# Mutating a minibinder against a Tol-pal thioesterase

An exposed β-strand edge offers backbone hydrogen bonds that water already satisfies, so a binder gains little unless it also buries nonpolar surface and accommodates nearby charges. That is the problem posed by this site on the Tol-pal system-associated acyl-CoA thioesterase from Pseudomonadota, where a strand edge lies beside a helix and several loops.

Target sequence: MTHKHQVDYRVYYEDTDAGGIVYHANYLRFAERARTEWLRDLGFNQSDLRKQNVLFVVRHITVDYKKPAMLDDVLNVVTTLDKIAGSSMVLTQNVMKNDEVAAHLSVAIVCINLEWKPVRIPDSIRKKLDK

Starting binder, 84 residues: GDDDDDDDDGFGVAVAVIINYPDGSFEVVGVRVFDADVSREEITDAIVELFEKAPPRPRGRDDVTVEVVVFFPAADFEAFLKRR

Predicted starting complex, target first:
Amino acid sequence: MTHKHQVDYRVYYEDTDAGGIVYHANYLRFAERARTEWLRDLGFNQSDLRKQNVLFVVRHITVDYKKPAMLDDVLNVVTTLDKIAGSSMVLTQNVMKNDEVAAHLSVAIVCINLEWKPVRIPDSIRKKLDK
Amino acid sequence: GDDDDDDDDGFGVAVAVIINYPDGSFEVVGVRVFDADVSREEITDAIVELFEKAPPRPRGRDDVTVEVVVFFPAADFEAFLKRR
């Protein structure tokens, strides 16, 4: 069973270039915010996890830009858990403009401690996600 | 103060933004190196700065791929380049 999360973001002026097109790098900001909200909806936030010597960090992102988003678009960021291992997970994040993909992201996340060593994803988090 | 979560004993984190072209060529947009106390927010900001300094554009048929890689330790970036 695949775990899935969605969140909406309206494109504001600050997200766009002079032509009203979303800056390519801002898709990464939308995706990062969506991952943060995903954890929060599961009952976890990064500041509390850090106090427990646990951080989730990006190891790798691939981005495929399909079509531009524009000022006043409402983008639906869909996050799907593809794979979970002992210390890592792979996510697919699609930034949707209506029913079409504006950007497709593959995101590899690693669970680390404050010394940047991989550690097992806490069981409390794993329980909220399918095995 | 002066000894908060500092870790300056040579360990670092590097963030690289790479554009891959359909002909197999690639372009390193840039790399940023941080101490081990870097936050995920600082990493995101670095990626945006790299894109803004050399903003990528899809070329033609959207067959350009943008790759972000985070290296720890930062020295792994050189090994990554030699492997490619």

Every structure and outcome here is a model's prediction, plausible but untested by experiment.

The binder pairs its third strand with target R59 through V63, lays its first helix against target H24, A25 and R29, and also reaches target W116. Each variant is built on the incumbent, the best design so far, and compared with it. Mutations always refer to the binder.

## V69->Y

Problem: V69, in the pairing strand, rests against target H60. Real talk, is V69->Y bad news for binding?

Solution: No, good news: predicted binding rises, and this variant becomes the incumbent. Tyrosine adds a hydrogen bond to H60, while binder F72 picks up target V57. Either change may contribute.

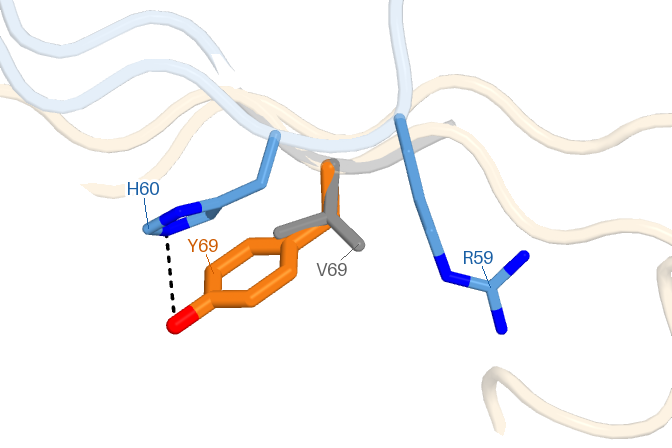
V69->Y beside target R59 and H60, with the old side chain gray, the new one orange and target residues blue. Throughout, dashed lines are the polar contacts of just the one model drawn; the text follows the consensus of the predictions, so the two can differ.

## I43->V

Problem: In the incumbent, I43 of the first helix has no stable target contact. Does I43->V reduce binding?

Solution: No, it increases predicted binding and is carried forward. Valine packs against target W116, whose backbone hydrogen bond moves from binder A36 to V38, and binder R40 reaches target V57. The smaller side chain may let this region settle closer.

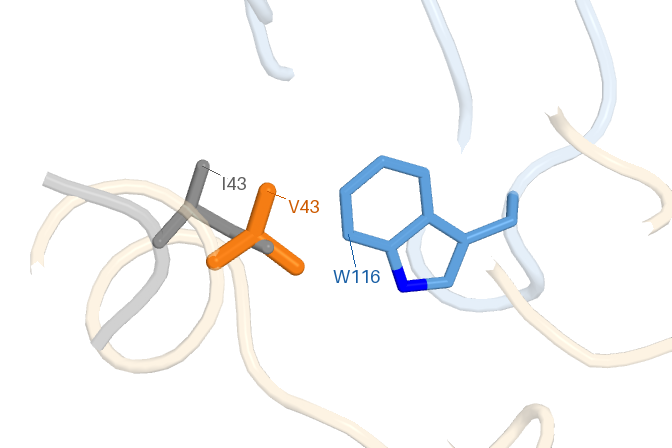
I43->V beside target W116.

## V38->P

Problem: Loop residue V38 touches target W116 and makes a backbone hydrogen bond to it. What does V38->P do to binding?

Solution: Nothing, as modelled, so the incumbent stays. Proline preserves both interactions. Since it has no backbone NH, the bond presumably uses its carbonyl.

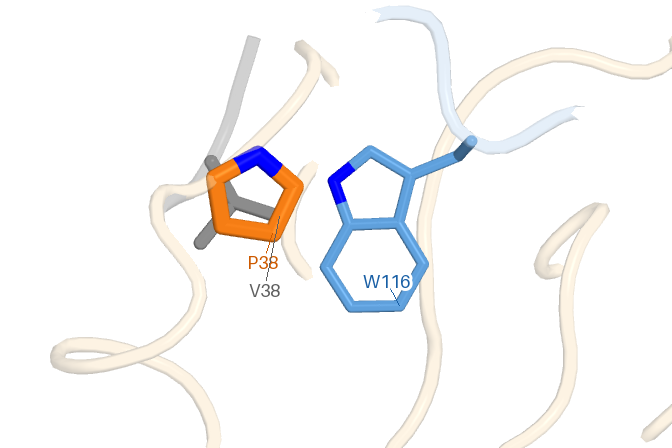
V38->P beside target W116.

## R40->W, E52->D, V68->I, Y69->K

Problem: Binder R40 forms a salt bridge with target E32, bonds to the F56 backbone and touches V57. Binder E52 meets target H24 and A25, V68 pairs with target I61, and Y69 contacts target H60. Are these mutations bad news?

Solution: Yes, predicted binding suffers, and the variant is dropped. W40 packs against target L55 and V57 but forfeits arginine's polar bonds. That is a plausible cost, though no mutation is isolated. D52 gains a salt bridge to target R29 and I68 reaches target L28, without rescuing the combination.

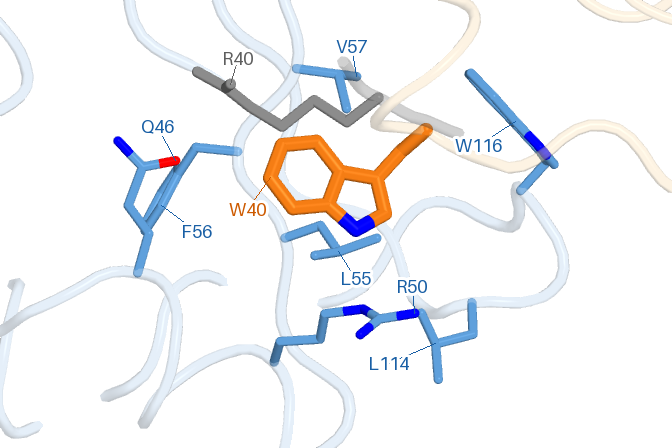
R40->W near target L55, F56, V57 and W116.

## V48->F, V66->I, F72->E, A79->E

Problem: Binder V48 touches target R29, V66 pairs with target V63, and A79 has no stable contact. Binder F72 sits among target V57, V110, I112, W116 and P118. Do these mutations reduce binding?

Solution: Yes, they reduce predicted binding and are discarded. F48 extends to target L28 and E32 and I66 keeps its pairing, but E72 loses hold of the nonpolar patch. A carboxylate is costly to bury there, making it the likeliest culprit.

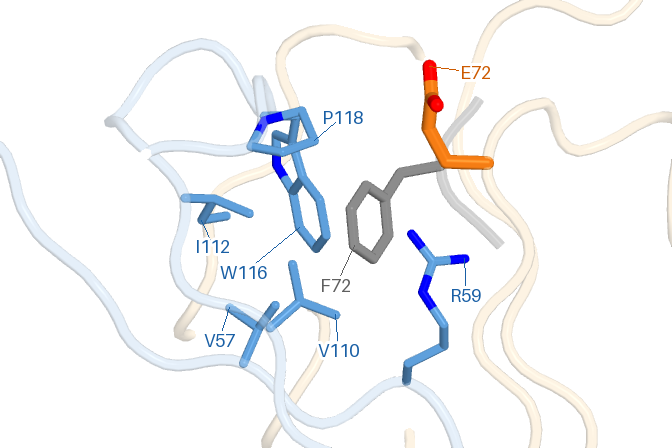
F72->E near target V57, V110, I112, W116 and P118.

## D6->R, V13->F, E52->K, P56->Y

Problem: Binder D6 has no stable contact, V13 touches target W116, E52 meets target H24 and A25, and P56 lies against target H24 and Y65. Which word sums up the effect of these mutations?

Solution: Decline, and a steep one in the prediction, so none is kept. Y56 only grazes proline's former partners, K52 loses the backbone bond to H24, and binder V38 lets go of W116. Extra bulk may disturb both ends of the interface, but the blame cannot be divided.

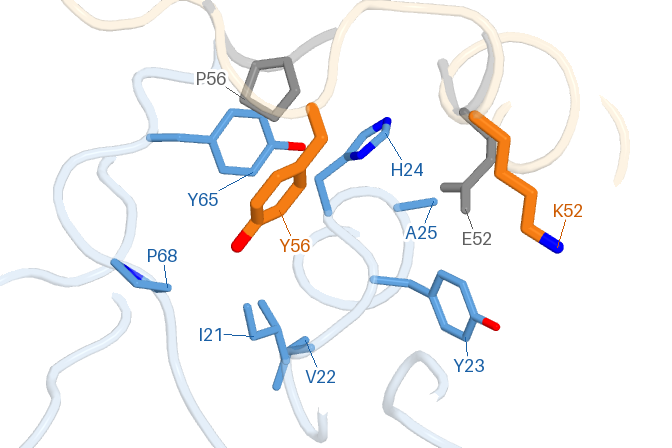
E52->K and P56->Y near target H24, A25 and Y65.

## P56->D, E67->L, V68->H, F72->Y

Problem: Binder P56 touches target H24 and Y65, E67 hydrogen-bonds to target H60, V68 pairs with target I61, and F72 covers the nonpolar patch. Is this set bad news?

Solution: Yes, predicted binding suffers badly, and the incumbent stands. The model cannot place this variant reliably, so there are no contacts to interpret. Adding polar groups at nonpolar contacts is one possible cause.

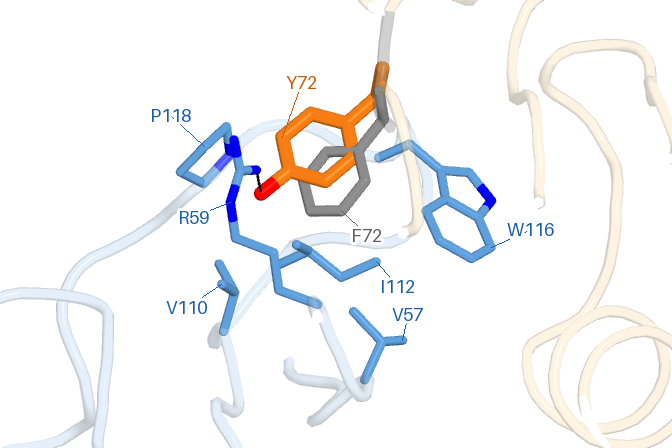
F72->Y near target V57, V110, I112 and W116.

## V13->I

Problem: V13, in the first strand, touches target W116. Does V13->I weaken binding?

Solution: No, predicted binding holds, and valine stays. Isoleucine meets the same tryptophan, its extra carbon apparently adding little.

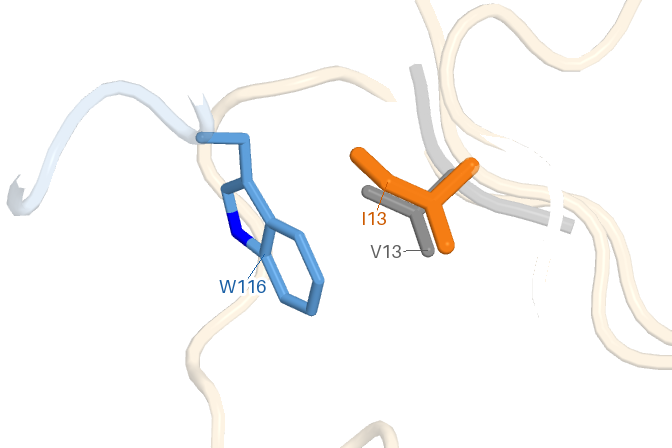
V13->I beside target W116.

## V48->Y, F51->L, P56->L, Y69->H

Problem: Binder V48 touches target R29, while F51 spans target H24, A25, L28, V63 and Y65. Binder P56 contacts target H24 and Y65, and Y69 contacts target H60. What follows from these mutations?

Solution: Improvement in predicted binding, making this the new incumbent. Y48 covers target A25, L28 and R29 and hydrogen-bonds to target E32. L51 retains H24, A25 and L28, while L56 and H69 keep their predecessors' partners. Binder R57 gains a backbone bond to target H24, and T65 a hydrogen bond to target D64.

Tyrosine plausibly suits this partly charged helix face because it combines a ring with a hydroxyl, but the credit belongs to the whole set.

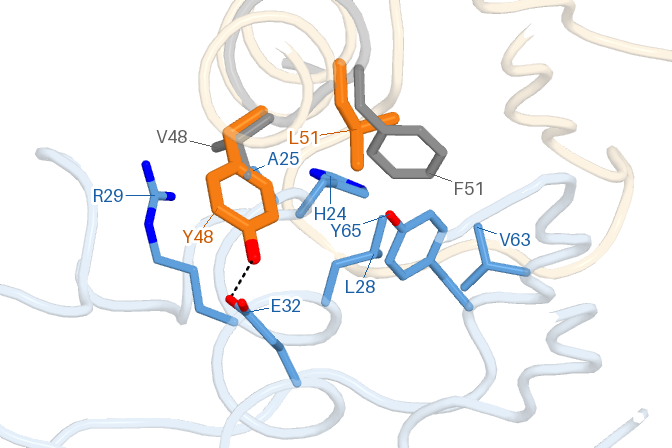
F51->L and V48->Y near target H24, A25, L28, R29 and E32.

## L51->H

Problem: L51 lies against target H24, A25 and L28. Is L51->H bad news?

Solution: No, the prediction is neutral, and leucine remains. Histidine keeps those contacts and hydrogen-bonds to target Y65, but binder R57 loses its bond to H24. Gains and losses may cancel.

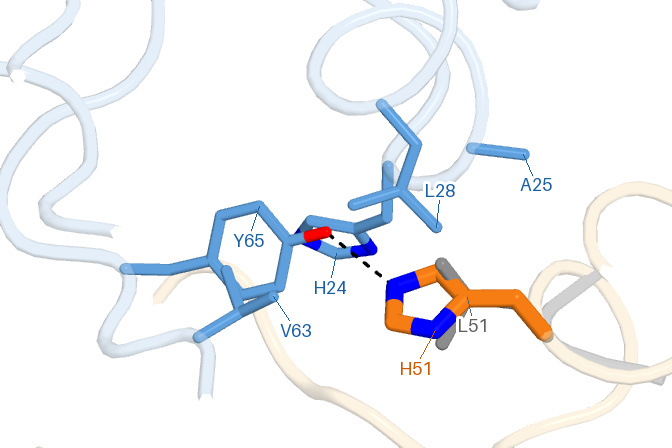
L51->H near target H24, A25, L28 and Y65.

## V38->A, D45->A, H69->V, K82->A

Problem: Binder V38 contacts target W116 and H69 contacts target H60, while D45 and K82 have no stable partners. Do these mutations reduce binding?

Solution: No, modelled binding holds, and the incumbent is unchanged. A38 keeps its backbone bond, V69 still touches H60, and binder E67 regains a hydrogen bond to H60. These side chains seem dispensable here, even though tyrosine improved on valine at 69 in the starting design.

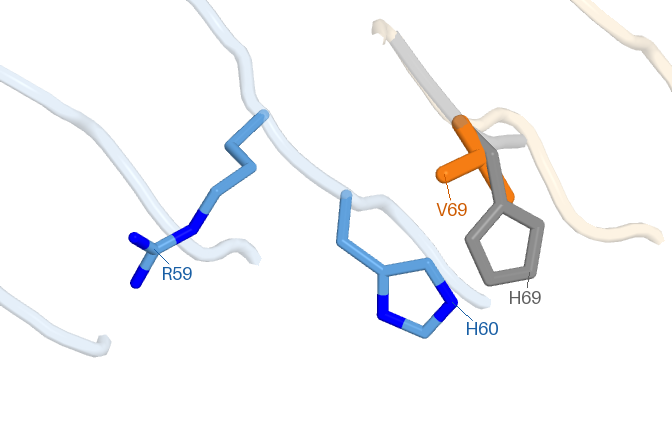
H69->V beside target R59 and H60.

## Y48->W, P58->Y, R59->K, F72->V

Problem: Binder Y48 lies along the target helix and bonds to target E32. Binder P58 and R59 skim target I21 and P68, and F72 covers the nonpolar patch. What verdict describes the result?

Solution: Decline, according to the model, so the variant is rejected. W48 loses target A25 and the E32 bond, while V72 retains only target W116. Either loss could outweigh the new backbone bond from K59 to target H24.

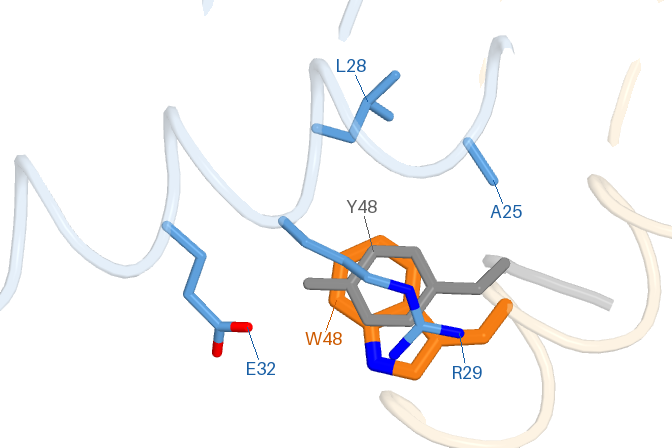
Y48->W near target A25, L28, R29 and E32.

## G60->L

Problem: Loop residue G60 grazes target H24, Y65, K66 and K67. Is G60->L bad news?

Solution: No, it is neutral news for predicted binding, and glycine stays. Leucine only brushes Y65, apparently finding little surface to bury.

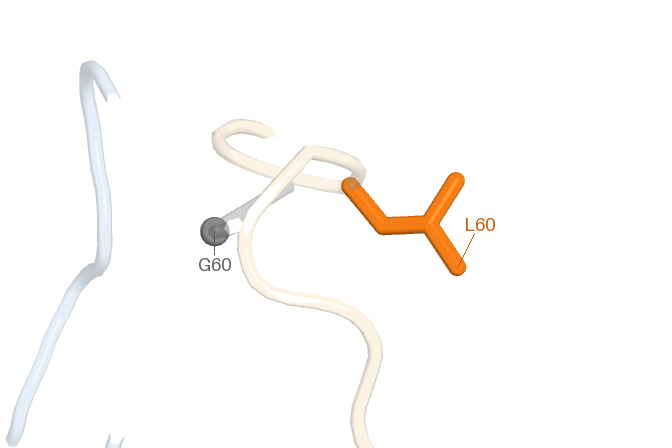
G60->L with the old binder overlaid on the new pose and no target residue near enough to draw.

## V66->I

Problem: Binder V66 pairs with target V63 and packs against it and target Y65. Does V66->I reduce binding?

Solution: No, predicted binding holds, and the mutation is not adopted. Isoleucine, also β-branched and well suited to strands, keeps the backbone pairing and the Y65 contact.

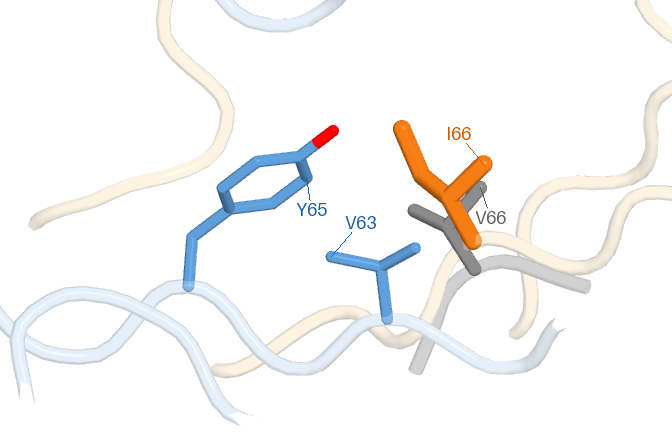
V66->I beside target V63 and Y65.

## V13->I

Problem: Binder V13 still touches target W116 in the current incumbent. What effect does V13->I have now?

Solution: None to speak of in the model, so valine remains. I13 keeps the contact and binder F11 joins it on W116, without evident benefit.

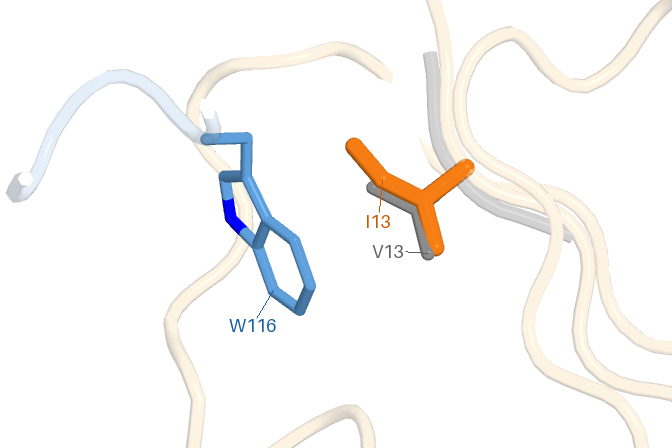
V13->I beside target W116.

## S39->T

Problem: Loop residue S39 makes only glancing contact with target W116. Is S39->T bad news?

Solution: No, the predicted effect is neutral, and serine stays. Threonine is just as peripheral, so its methyl probably buries little.

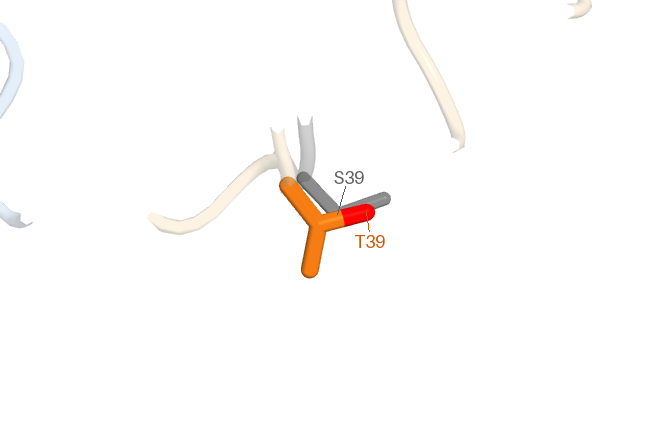
S39->T, with no target residue near enough to draw.

## H69->P

Problem: Binder H69 rests on target H60. Does H69->P reduce binding?

Solution: No, computed binding holds, and histidine is retained. Proline only skims target R59 and H60, while binder E67 takes up H60. Proline often disrupts strands, but may be tolerated because the backbone bonds to the target come from neighboring positions.

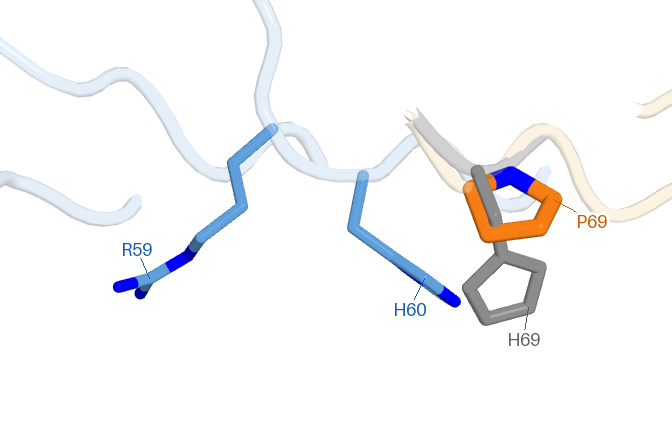
H69->P beside target R59 and H60.

## F11->D, V66->A, V68->G, F72->E

Problem: Binder F11 has no stable contact, V66 and V68 pair and pack with target V63 and I61, and F72 covers the nonpolar patch. Which word captures the effect of these mutations?

Solution: Decline, a large one as predicted, and the variant is discarded. A66 and G68 keep their backbone bonds but lose their packing, and E72 touches only target W116. Strand pairing seems insufficient without nonpolar support, though the individual costs are unknown.

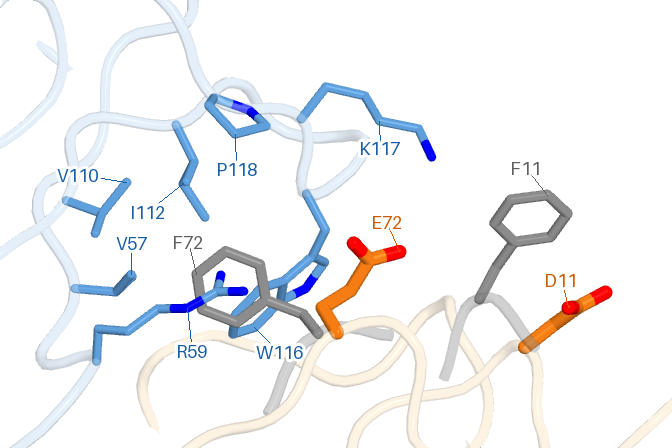
F72->E and F11->D near target V57, V110, I112 and W116.

## What this target wants

The best design carries I43->V, V48->Y, F51->L, P56->L and V69->H. It is predicted to bind far better than the start, with a confidently modelled interface.

Final sequence: GDDDDDDDDGFGVAVAVIINYPDGSFEVVGVRVFDADVSREEVTDAIYELLEKAPLRPRGRDDVTVEVHVFFPAADFEAFLKRR

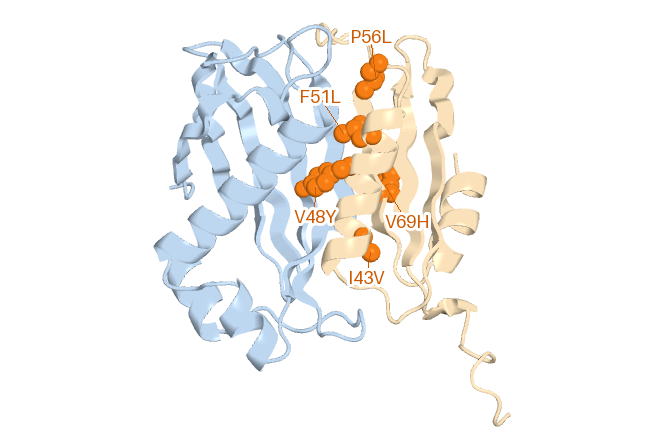
The final complex, with the target pale blue, the binder pale orange and side chains that differ from the start as orange spheres.

The predictions favor a binder strand paired with target R59, I61 and V63, supported by β-branched nonpolar side chains at binder 66, 68 and 70. Just beyond it, they favor phenylalanine at 72 against target V57, V110, I112 and W116. Every variant replacing it fares worse, although each also carries other mutations. Valine at binder 43 adds packing on W116.

Elsewhere the favored chemistry is mixed. Binder R40 and Y48 give target E32 polar partners, E52 complements target R29, and leucines at 51 and 56 cover target H24. Binder positions 38, 39, 60 and 69 tolerate the single substitutions tried, as do 13 and 66 with isoleucine.

The predictions argue against putting charge into the nonpolar patch, stripping side chains from the pairing strand, or trading the polar bonds at 40 and 48 for sheer bulk.